The target was a PhoU domain-containing protein from Gemmatimonadota.

Target sequence: MILHCNYEEMQALRSGARAVLGVEDAPSCGVVAPPRARARVQDLLSTLEGDLSLSTLAEQEACEEAIRTILACALAEMDAAVLALHPAAEKAVAAYFDYAHVRAVLGRLEEMGSHMRALIEVVTGGPADEQSALTFAFPD

Starting minibinder sequence: MSLDELLDEAARAVRRLEREEPTPESVEEAADAFERFYEAIKKEPLDTPENRARLVRFAHLAARFDDALDRYGIRSRRAEEVRNGVYELFERL

Predicted structure:
Amino acid sequence: MILHCNYEEMQALRSGARAVLGVEDAPSCGVVAPPRARARVQDLLSTLEGDLSLSTLAEQEACEEAIRTILACALAEMDAAVLALHPAAEKAVAAYFDYAHVRAVLGRLEEMGSHMRALIEVVTGGPADEQSALTFAFPD
Amino acid sequence: MSLDELLDEAARAVRRLEREEPTPESVEEAADAFERFYEAIKKEPLDTPENRARLVRFAHLAARFDDALDRYGIRSRRAEEVRNGVYELFERL
């Protein structure tokens, strides 16, 4: 299955992923993601050269974990920036635009996950969680 | 009601969603609080230090609203409307 992302969404995902992973060996968001979540974000960033091809429910779930980690980091950054002492509205505006684009991607990714689960249950007659590595060979 | 009082109402509604499992009623109450602030502030000159600070607080509350629903896997058209309102207000800056 293909997850289509427009330019603004791709840039928001890259920016968010870099914030989770940090620049120059330090996380920029003030919250250190657990190692598994960081690995999921790293994998996502490595594949953001174009549309995302997700062949299994396990891949979709890993991508969703990465995107939710990006959102958690963005929320932590907004919390830090929103403190009554912080005057940088332009930075907060840009952060919210990125946040909104990442949420739009998450919405479509969740719909894809629902479709994968339904298909696995039809094909296998069993719970989708037991078949998360099943490869989907979808026609276009 | 003042803009700050409307923000405080939205903040209280979001804190309720963060403490308790969301219901259709508590989600609607939060969305209504956000809508009241949106309707009030859209009439204002937004590019002032005070209103920029209010908009940043509003955006953060909207993100917390999303996060509270995420914990329970809840998708809400009302939460999408709140995000769209924040986006629209920020486009005016």

All structures and outcomes described here were predicted by a model, and none was measured in an experiment.

## Mutant 1

Mutating binder Asp66 to Arg, in helix 3, greatly reduced predicted binding relative to the starting design, which served as the reference. The aspartate had formed a hydrogen bond with target Tyr99 and a salt bridge with Arg103. The mutant could not be placed reliably, probably because a positive charge now faced Arg103.

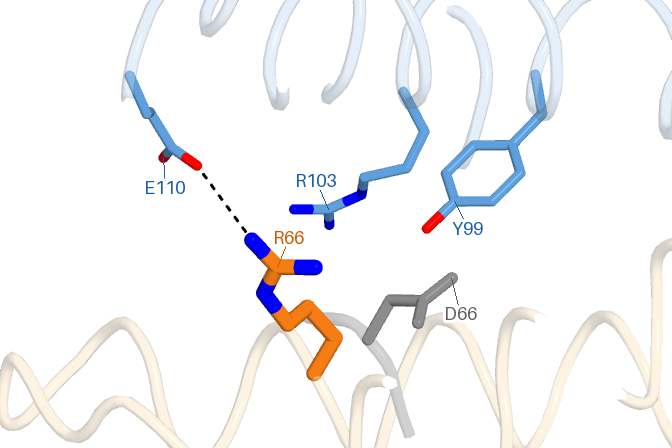
Binder Asp66 to Arg, with the old side chain in gray, the new one in orange, and target Tyr99, Arg103 and Glu110 in blue. These views use one predicted model apiece and draw its polar contacts as dashes; some don't hold up in repeat predictions, and the text doesn't count them.

## Mutant 2

Binder Ala59 to Ile in helix 3 and Tyr87 to Lys in helix 4 together had a strongly negative predicted effect. Ala59 had rested against target Tyr96, and Tyr87 against target Phe97 and Ala100. No dependable binding mode emerged. Either crowding by isoleucine or a charge on this nonpolar patch could have been responsible.

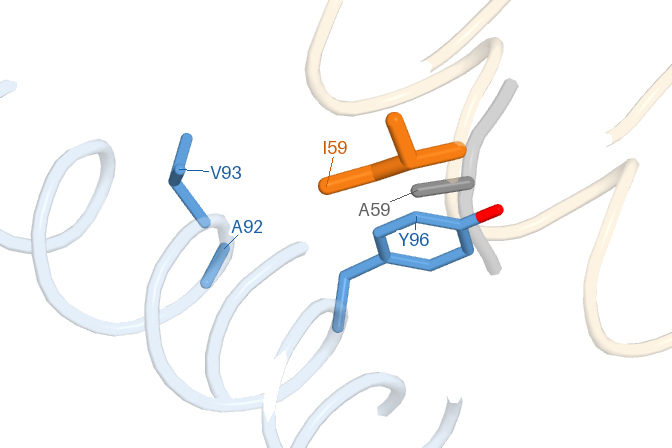
Binder Ala59 to Ile beside target Ala92, Val93 and Tyr96.

## Mutant 3

With Arg75 to Phe, in a binder loop, predicted binding was sharply reduced. The arginine had only grazed target Gly107, Glu110 and Glu111, and phenylalanine found no lasting partner. Binder Asp66 also lost its salt bridge to target Arg103, and binder Val56 its contact with target Ala89. A hydrophobic ring may have been a poor match for this acidic edge.

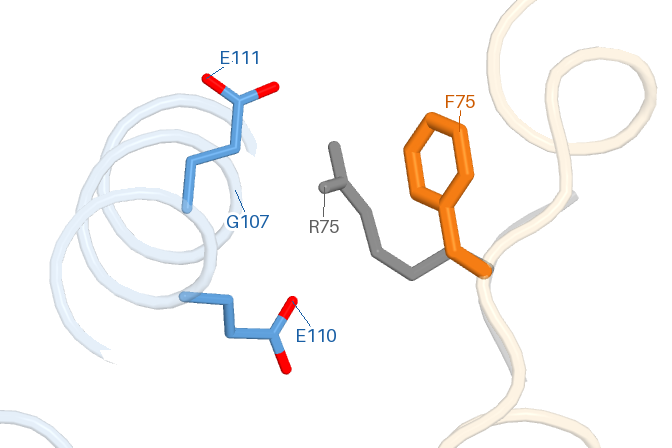
Binder Arg75 to Phe near target Gly107, Glu110 and Glu111.

## Mutant 4

Binder Arg57 to Leu in helix 3 was combined with Arg75 to Glu in the loop, and the predicted effect was again strongly negative. Arg57 had made no consistent target contact, and the mutant's placement was uncertain. Repulsion between the new glutamate and target Glu110 and Glu111 was plausible, though the leucine could not be excluded.

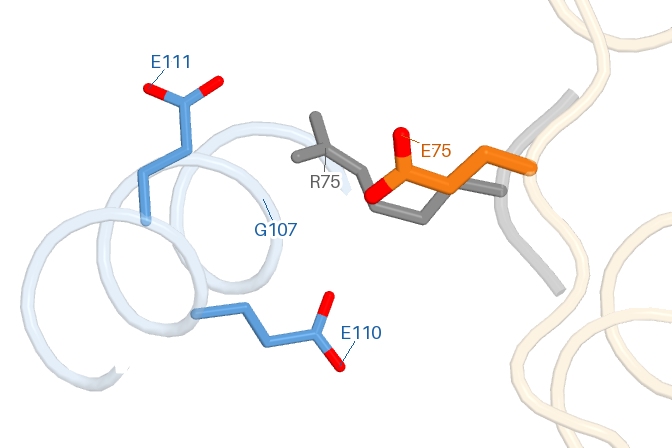
Binder Arg75 to Glu with target Gly107, Glu110 and Glu111.

## Mutant 5

Changing binder Asp66 to Leu reduced predicted binding severely, and no trustworthy complex was obtained. Leucine branches like aspartate but could supply neither the hydrogen bond to target Tyr99 nor the charge for Arg103. This suggested that avoiding repulsion was not enough here.

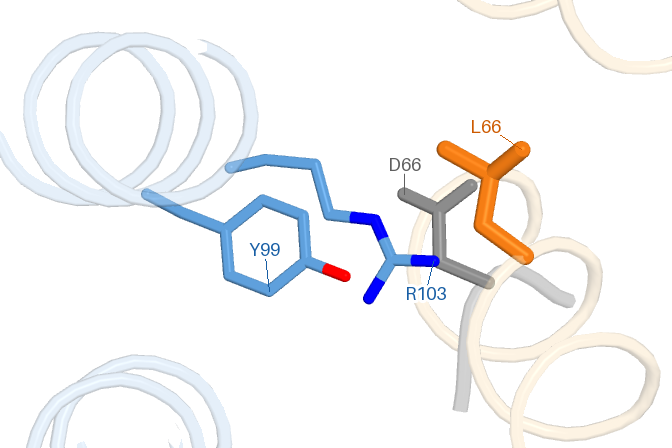
Binder Asp66 to Leu next to target Tyr99 and Arg103.

## Mutant 6

Predicted binding was reduced by binder Arg64 to Gln in helix 3 together with Tyr87 to His. Glutamine gave up a faint contact with target Leu75, while histidine kept target Phe97 but no longer reached Ala100. Binder Val56 and Glu91 also parted from target Ala89 and Phe97, respectively. Thinner packing may have explained the result.

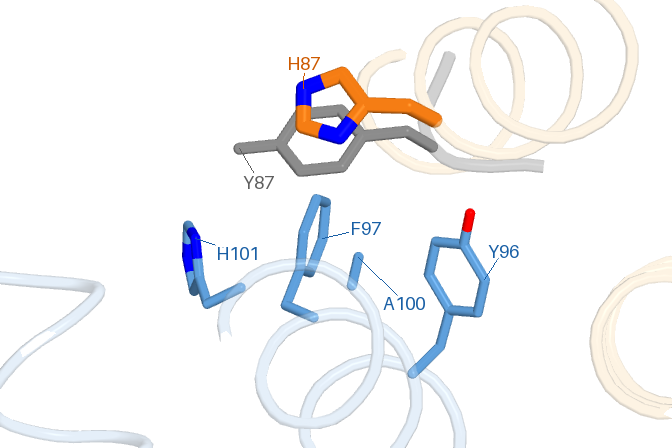
Binder Tyr87 to His among target Tyr96, Phe97, Ala100 and His101.

## Mutant 7

Binder Ala10 to Val in helix 1 and Phe58 to Leu in helix 3 improved predicted binding, and this mutant became the reference. Neither position engaged the target steadily before or after, although binder Tyr87 gained a contact with target His101. Repacking within the binder might have adjusted its helices, but the contacts did not establish a cause.

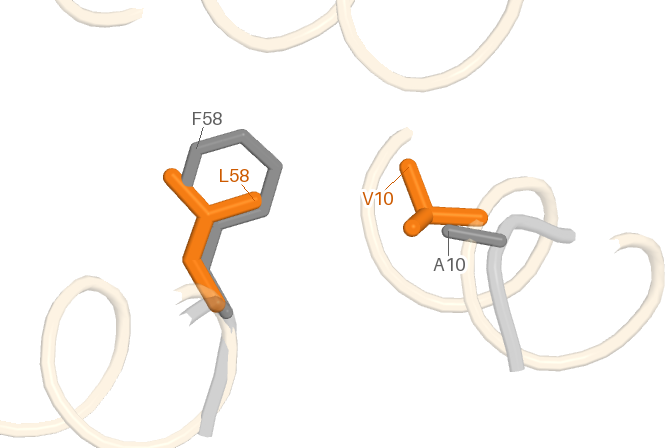
Binder Ala10 to Val and Phe58 to Leu, with no target residue near enough to be drawn.

## Mutant 8

Against the new reference, binder Asp66 to Gln had a large negative predicted effect. Glutamine still lay against target Arg103, but without the salt bridge or the hydrogen bond to Tyr99. Binder His60, Asp70 and Glu91 lost their respective interactions with target Met78, Arg68 and Phe97. With basic, nonpolar and neutral polar replacements all faring badly, the site appeared to prefer a short acid.

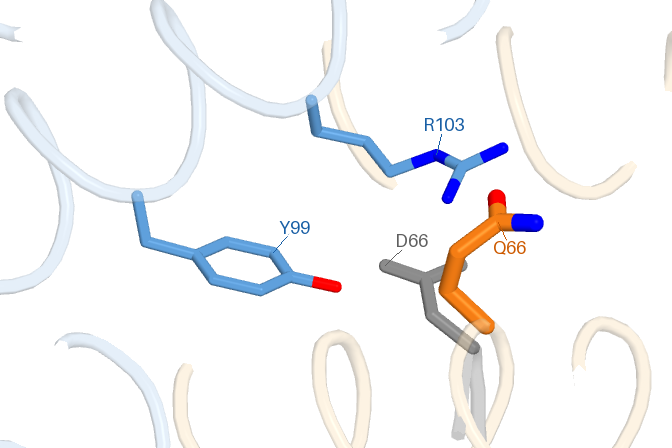
Binder Asp66 to Gln beside target Tyr99 and Arg103.

## Mutant 9

The binder's helix 4 received Tyr87 to Asn and Glu91 to Leu, which greatly reduced predicted binding. Tyrosine had covered target Phe97, Ala100 and His101 and hydrogen-bonded to the last, whereas asparagine only hydrogen-bonded to target Tyr96. Leucine retained the glutamate's contact with Phe97. Binder Asp66 also lost its salt bridge to target Arg103. The missing ring may have mattered, but neither mutation was tested alone.

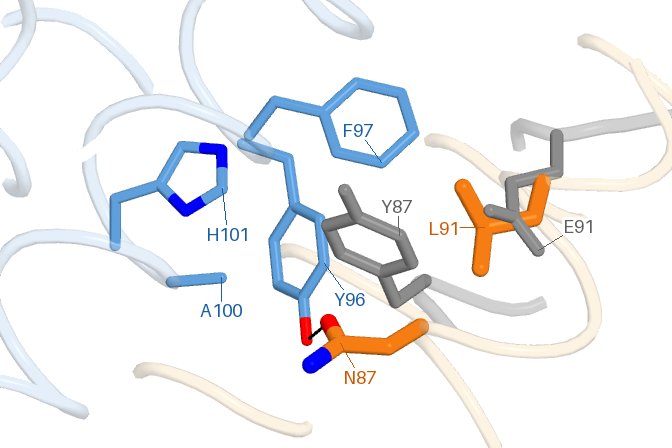
Binder Tyr87 to Asn and Glu91 to Leu with target Tyr96, Phe97, Ala100 and His101.

## Mutant 10

Binder His60 to Arg in helix 3 and Phe90 to Met in helix 4 left predicted binding essentially unchanged, so the reference was kept. Arginine replaced a hydrogen bond to target Asp79 with a salt bridge and kept Val82, but lost Met78. Methionine held target Val93 and Phe97 but not Tyr96. Elsewhere, binder Ala63 and Asp67 lost packing while binder Val56 and Arg75 gained some, so gains and losses may have balanced.

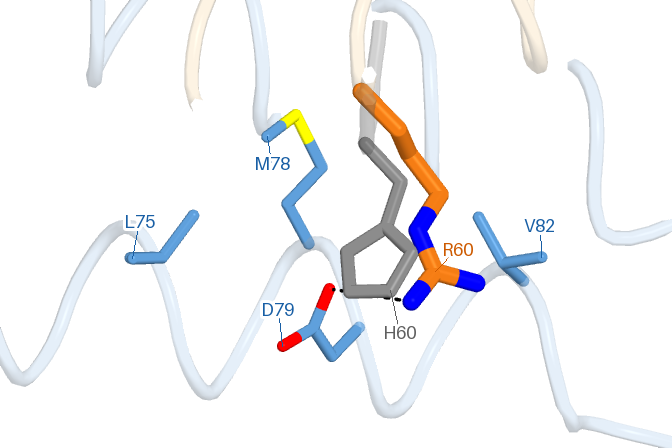
Binder His60 to Arg near target Leu75, Met78, Asp79 and Val82.

## Mutant 11

The predicted effect of binder Arg77 to Glu and Tyr87 to Val, both in helix 4, was positive, and both entered the reference. Position 77 had no persistent target contact in either form. Valine gave up target Ala100 and His101 and settled against Tyr96 and Phe97. A compact hydrophobic group plausibly suited those rings, although the charge reversal could also have contributed.

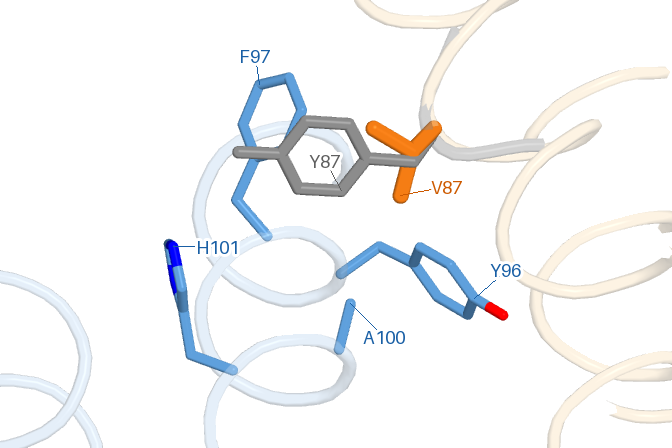
Binder Tyr87 to Val among target Tyr96, Phe97, Ala100 and His101.

## Mutant 12

Mutating binder Val86 to Glu, in helix 4, sharply reduced predicted binding. Valine had leaned on target Tyr96, and the mutant had no well-defined position on the target. Burying a carboxylate against that ring would probably have stripped it of water with little compensation.

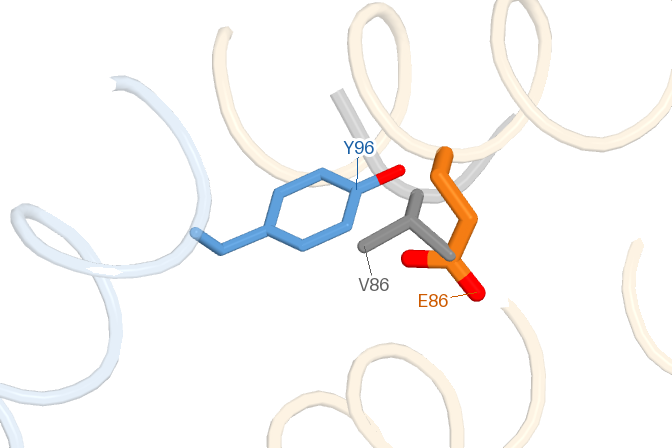
Binder Val86 to Glu beside target Tyr96.

## Mutant 13

Binder Val56 to Ile and Asp70 to Lys, both in helix 3, had a strongly negative predicted effect. In the reference, Val56 touched target Pro87 and Ala92, and Asp70 formed salt bridges with target Arg68 and Arg103. The mutant could not be positioned with confidence. Lysine between those arginines seemed the likelier cause, though the bulkier isoleucine was not ruled out.

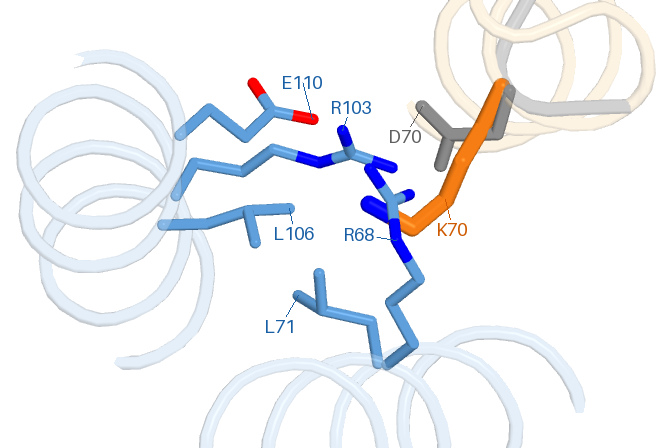
Binder Asp70 to Lys, overlaid on the earlier design's pose, with target Arg68, Leu71, Arg103, Leu106 and Glu110.

## Mutant 14

Changing binder Ala63 to Met, in helix 3, improved predicted binding, and the mutant became the reference. Alanine had reached only target Met78 and Tyr99. Methionine kept both and added target Ala74, Leu75 and Tyr96. Its long, flexible side chain apparently filled a hydrophobic space between the target's helices, and as the sole mutation it could be credited with the gain.

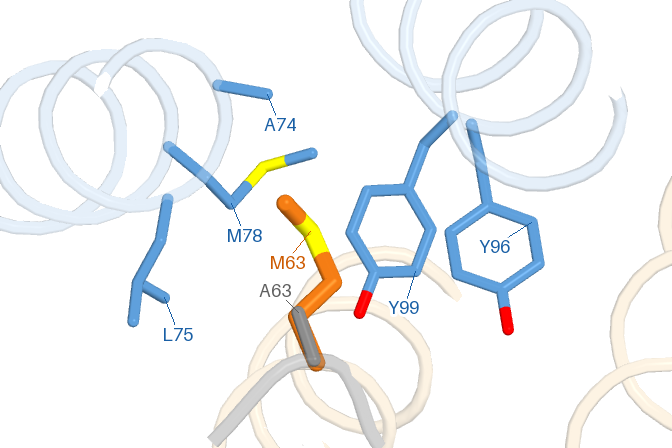
Binder Ala63 to Met among target Ala74, Leu75, Met78, Tyr96 and Tyr99.

## Mutant 15

Binder Asp70 to Glu, paired with Arg83 to Glu in helix 4, reduced predicted binding. Position 83 exchanged a like-charge approach to target Arg103 for a salt bridge and touched target Ala100. However, binder Glu70 bridged only to target Arg68 and lay near the acidic Glu110. Binder Arg75 also stopped resting on Glu110 and came close to Arg68. The new pairing perhaps failed to offset the disturbed charge network.

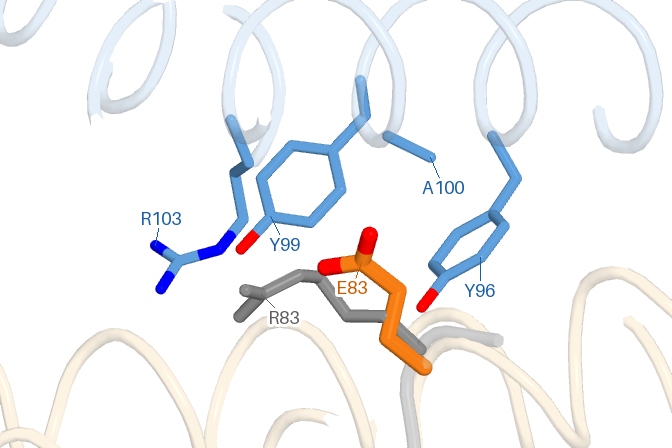
Binder Arg83 to Glu with target Tyr96, Tyr99, Ala100 and Arg103.

## Mutant 16

For binder Arg52 to Met in helix 3 plus Arg83 to Tyr, the predicted effect was negative. Methionine preserved the contact with target Ala89, while tyrosine left target Arg103 and made a backbone hydrogen bond with Tyr96. Binder Asp70 lost its bridge to Arg103 and approached target Glu110, against which binder Arg75 no longer lay. These shifts resembled those in mutant 15 and may have outweighed new packing by binder Val56 and Asp66.

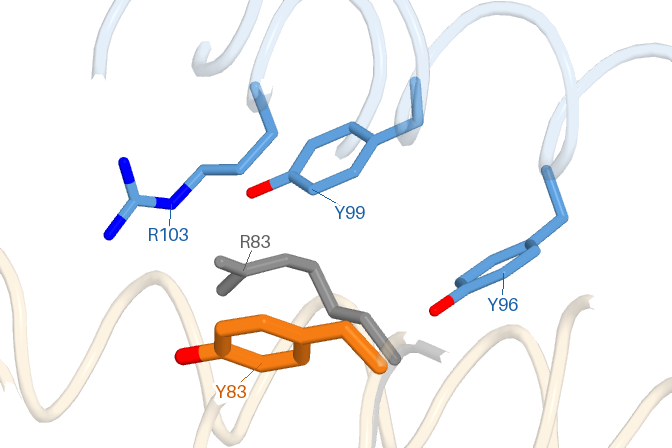
Binder Arg83 to Tyr near target Tyr96, Tyr99 and Arg103.

## Mutant 17

After binder Ala62 to Ile, in helix 3, predicted binding was about the same, and the mutation was not kept. Alanine had sat against target Tyr96, which the larger isoleucine only brushed. Binder Asp66 lost its salt bridge to target Arg103 but gained packing with Tyr99, and binder Arg83 gained a backbone hydrogen bond with Tyr96. These gains may have compensated.

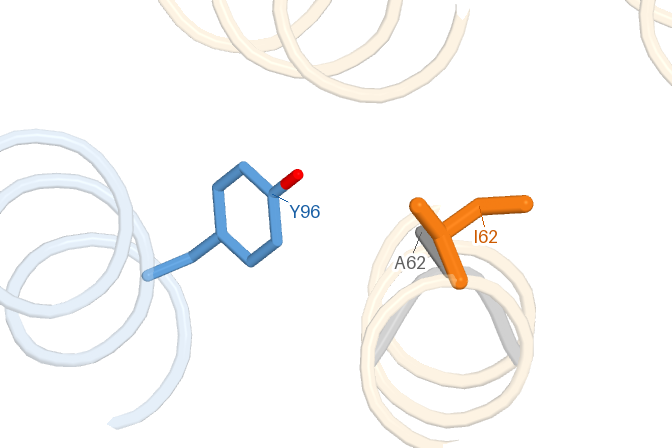
Binder Ala62 to Ile beside target Tyr96.

## Mutant 18

Binder Arg75 to His and the reversion Val87 to Tyr left predicted binding effectively unchanged, and the reference stood. Histidine stayed against target Glu110 but lacked the salt bridges that arginine by then made with Glu110 and Glu111. Tyrosine left target Tyr96, kept Phe97, and regained Ala100 and the hydrogen bond to His101. Either both mutations were tolerated or their effects cancelled.

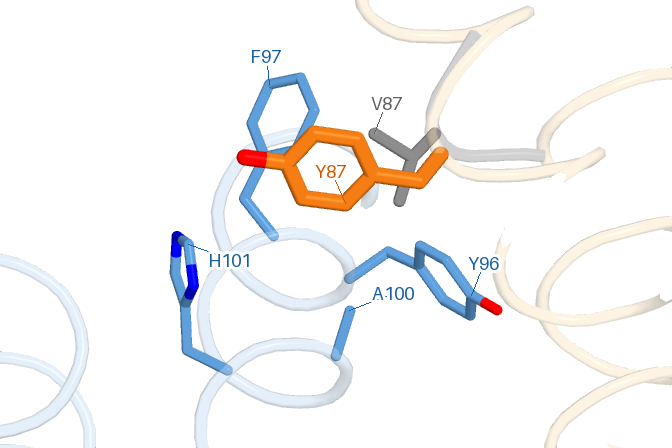
Binder Val87 to Tyr among target Tyr96, Phe97, Ala100 and His101.

## Final design

The best design was mutant 14, with greatly improved predicted binding over the start and a confidently modelled interface. It carried Ala10 to Val, Phe58 to Leu, Ala63 to Met, Arg77 to Glu and Tyr87 to Val.

Final sequence: MSLDELLDEVARAVRRLEREEPTPESVEEAADAFERFYEAIKKEPLDTPENRARLVRLAHLAMRFDDALDRYGIRSERAEEVRNGVVELFERL

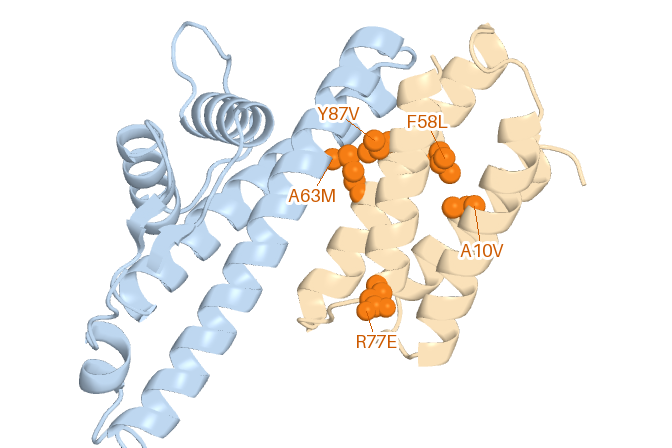
The final complex, with the target in pale blue, the binder in pale orange, and side chains that differ from the start as orange spheres.

## What the predictions favored

The predictions favored a hydrophobic center built from binder helices 3 and 4. The clearest gain was methionine at binder position 63, reaching among target Ala74, Leu75, Met78, Tyr96 and Tyr99. Binder Ala59, Ala62, Val86, Val87 and Phe90 surrounded target Tyr96, with the last two also covering Phe97. Valine or tyrosine served at binder position 87, whereas lysine, histidine and asparagine appeared only in poorer double mutants. Nearby, histidine or arginine at binder position 60 gave target Asp79 a polar partner.

Beside this center, the predictions favored complementary charges: short acids at binder positions 66 and 70, facing target Tyr99, Arg103 and Arg68, and arginine, or possibly histidine, at binder position 75 near target Glu110 and Glu111. Binder Arg83 was best retained despite its closeness to Arg103, although it was only replaced in double mutants.

The binder changes to avoid, by these predictions, were removal of the acid at 66, an acid at 86 and phenylalanine at 75. Paired mutations also argued against a positive charge at 70 or a negative one at 75, and enlarging the alanines at 59 and 62 brought no predicted benefit.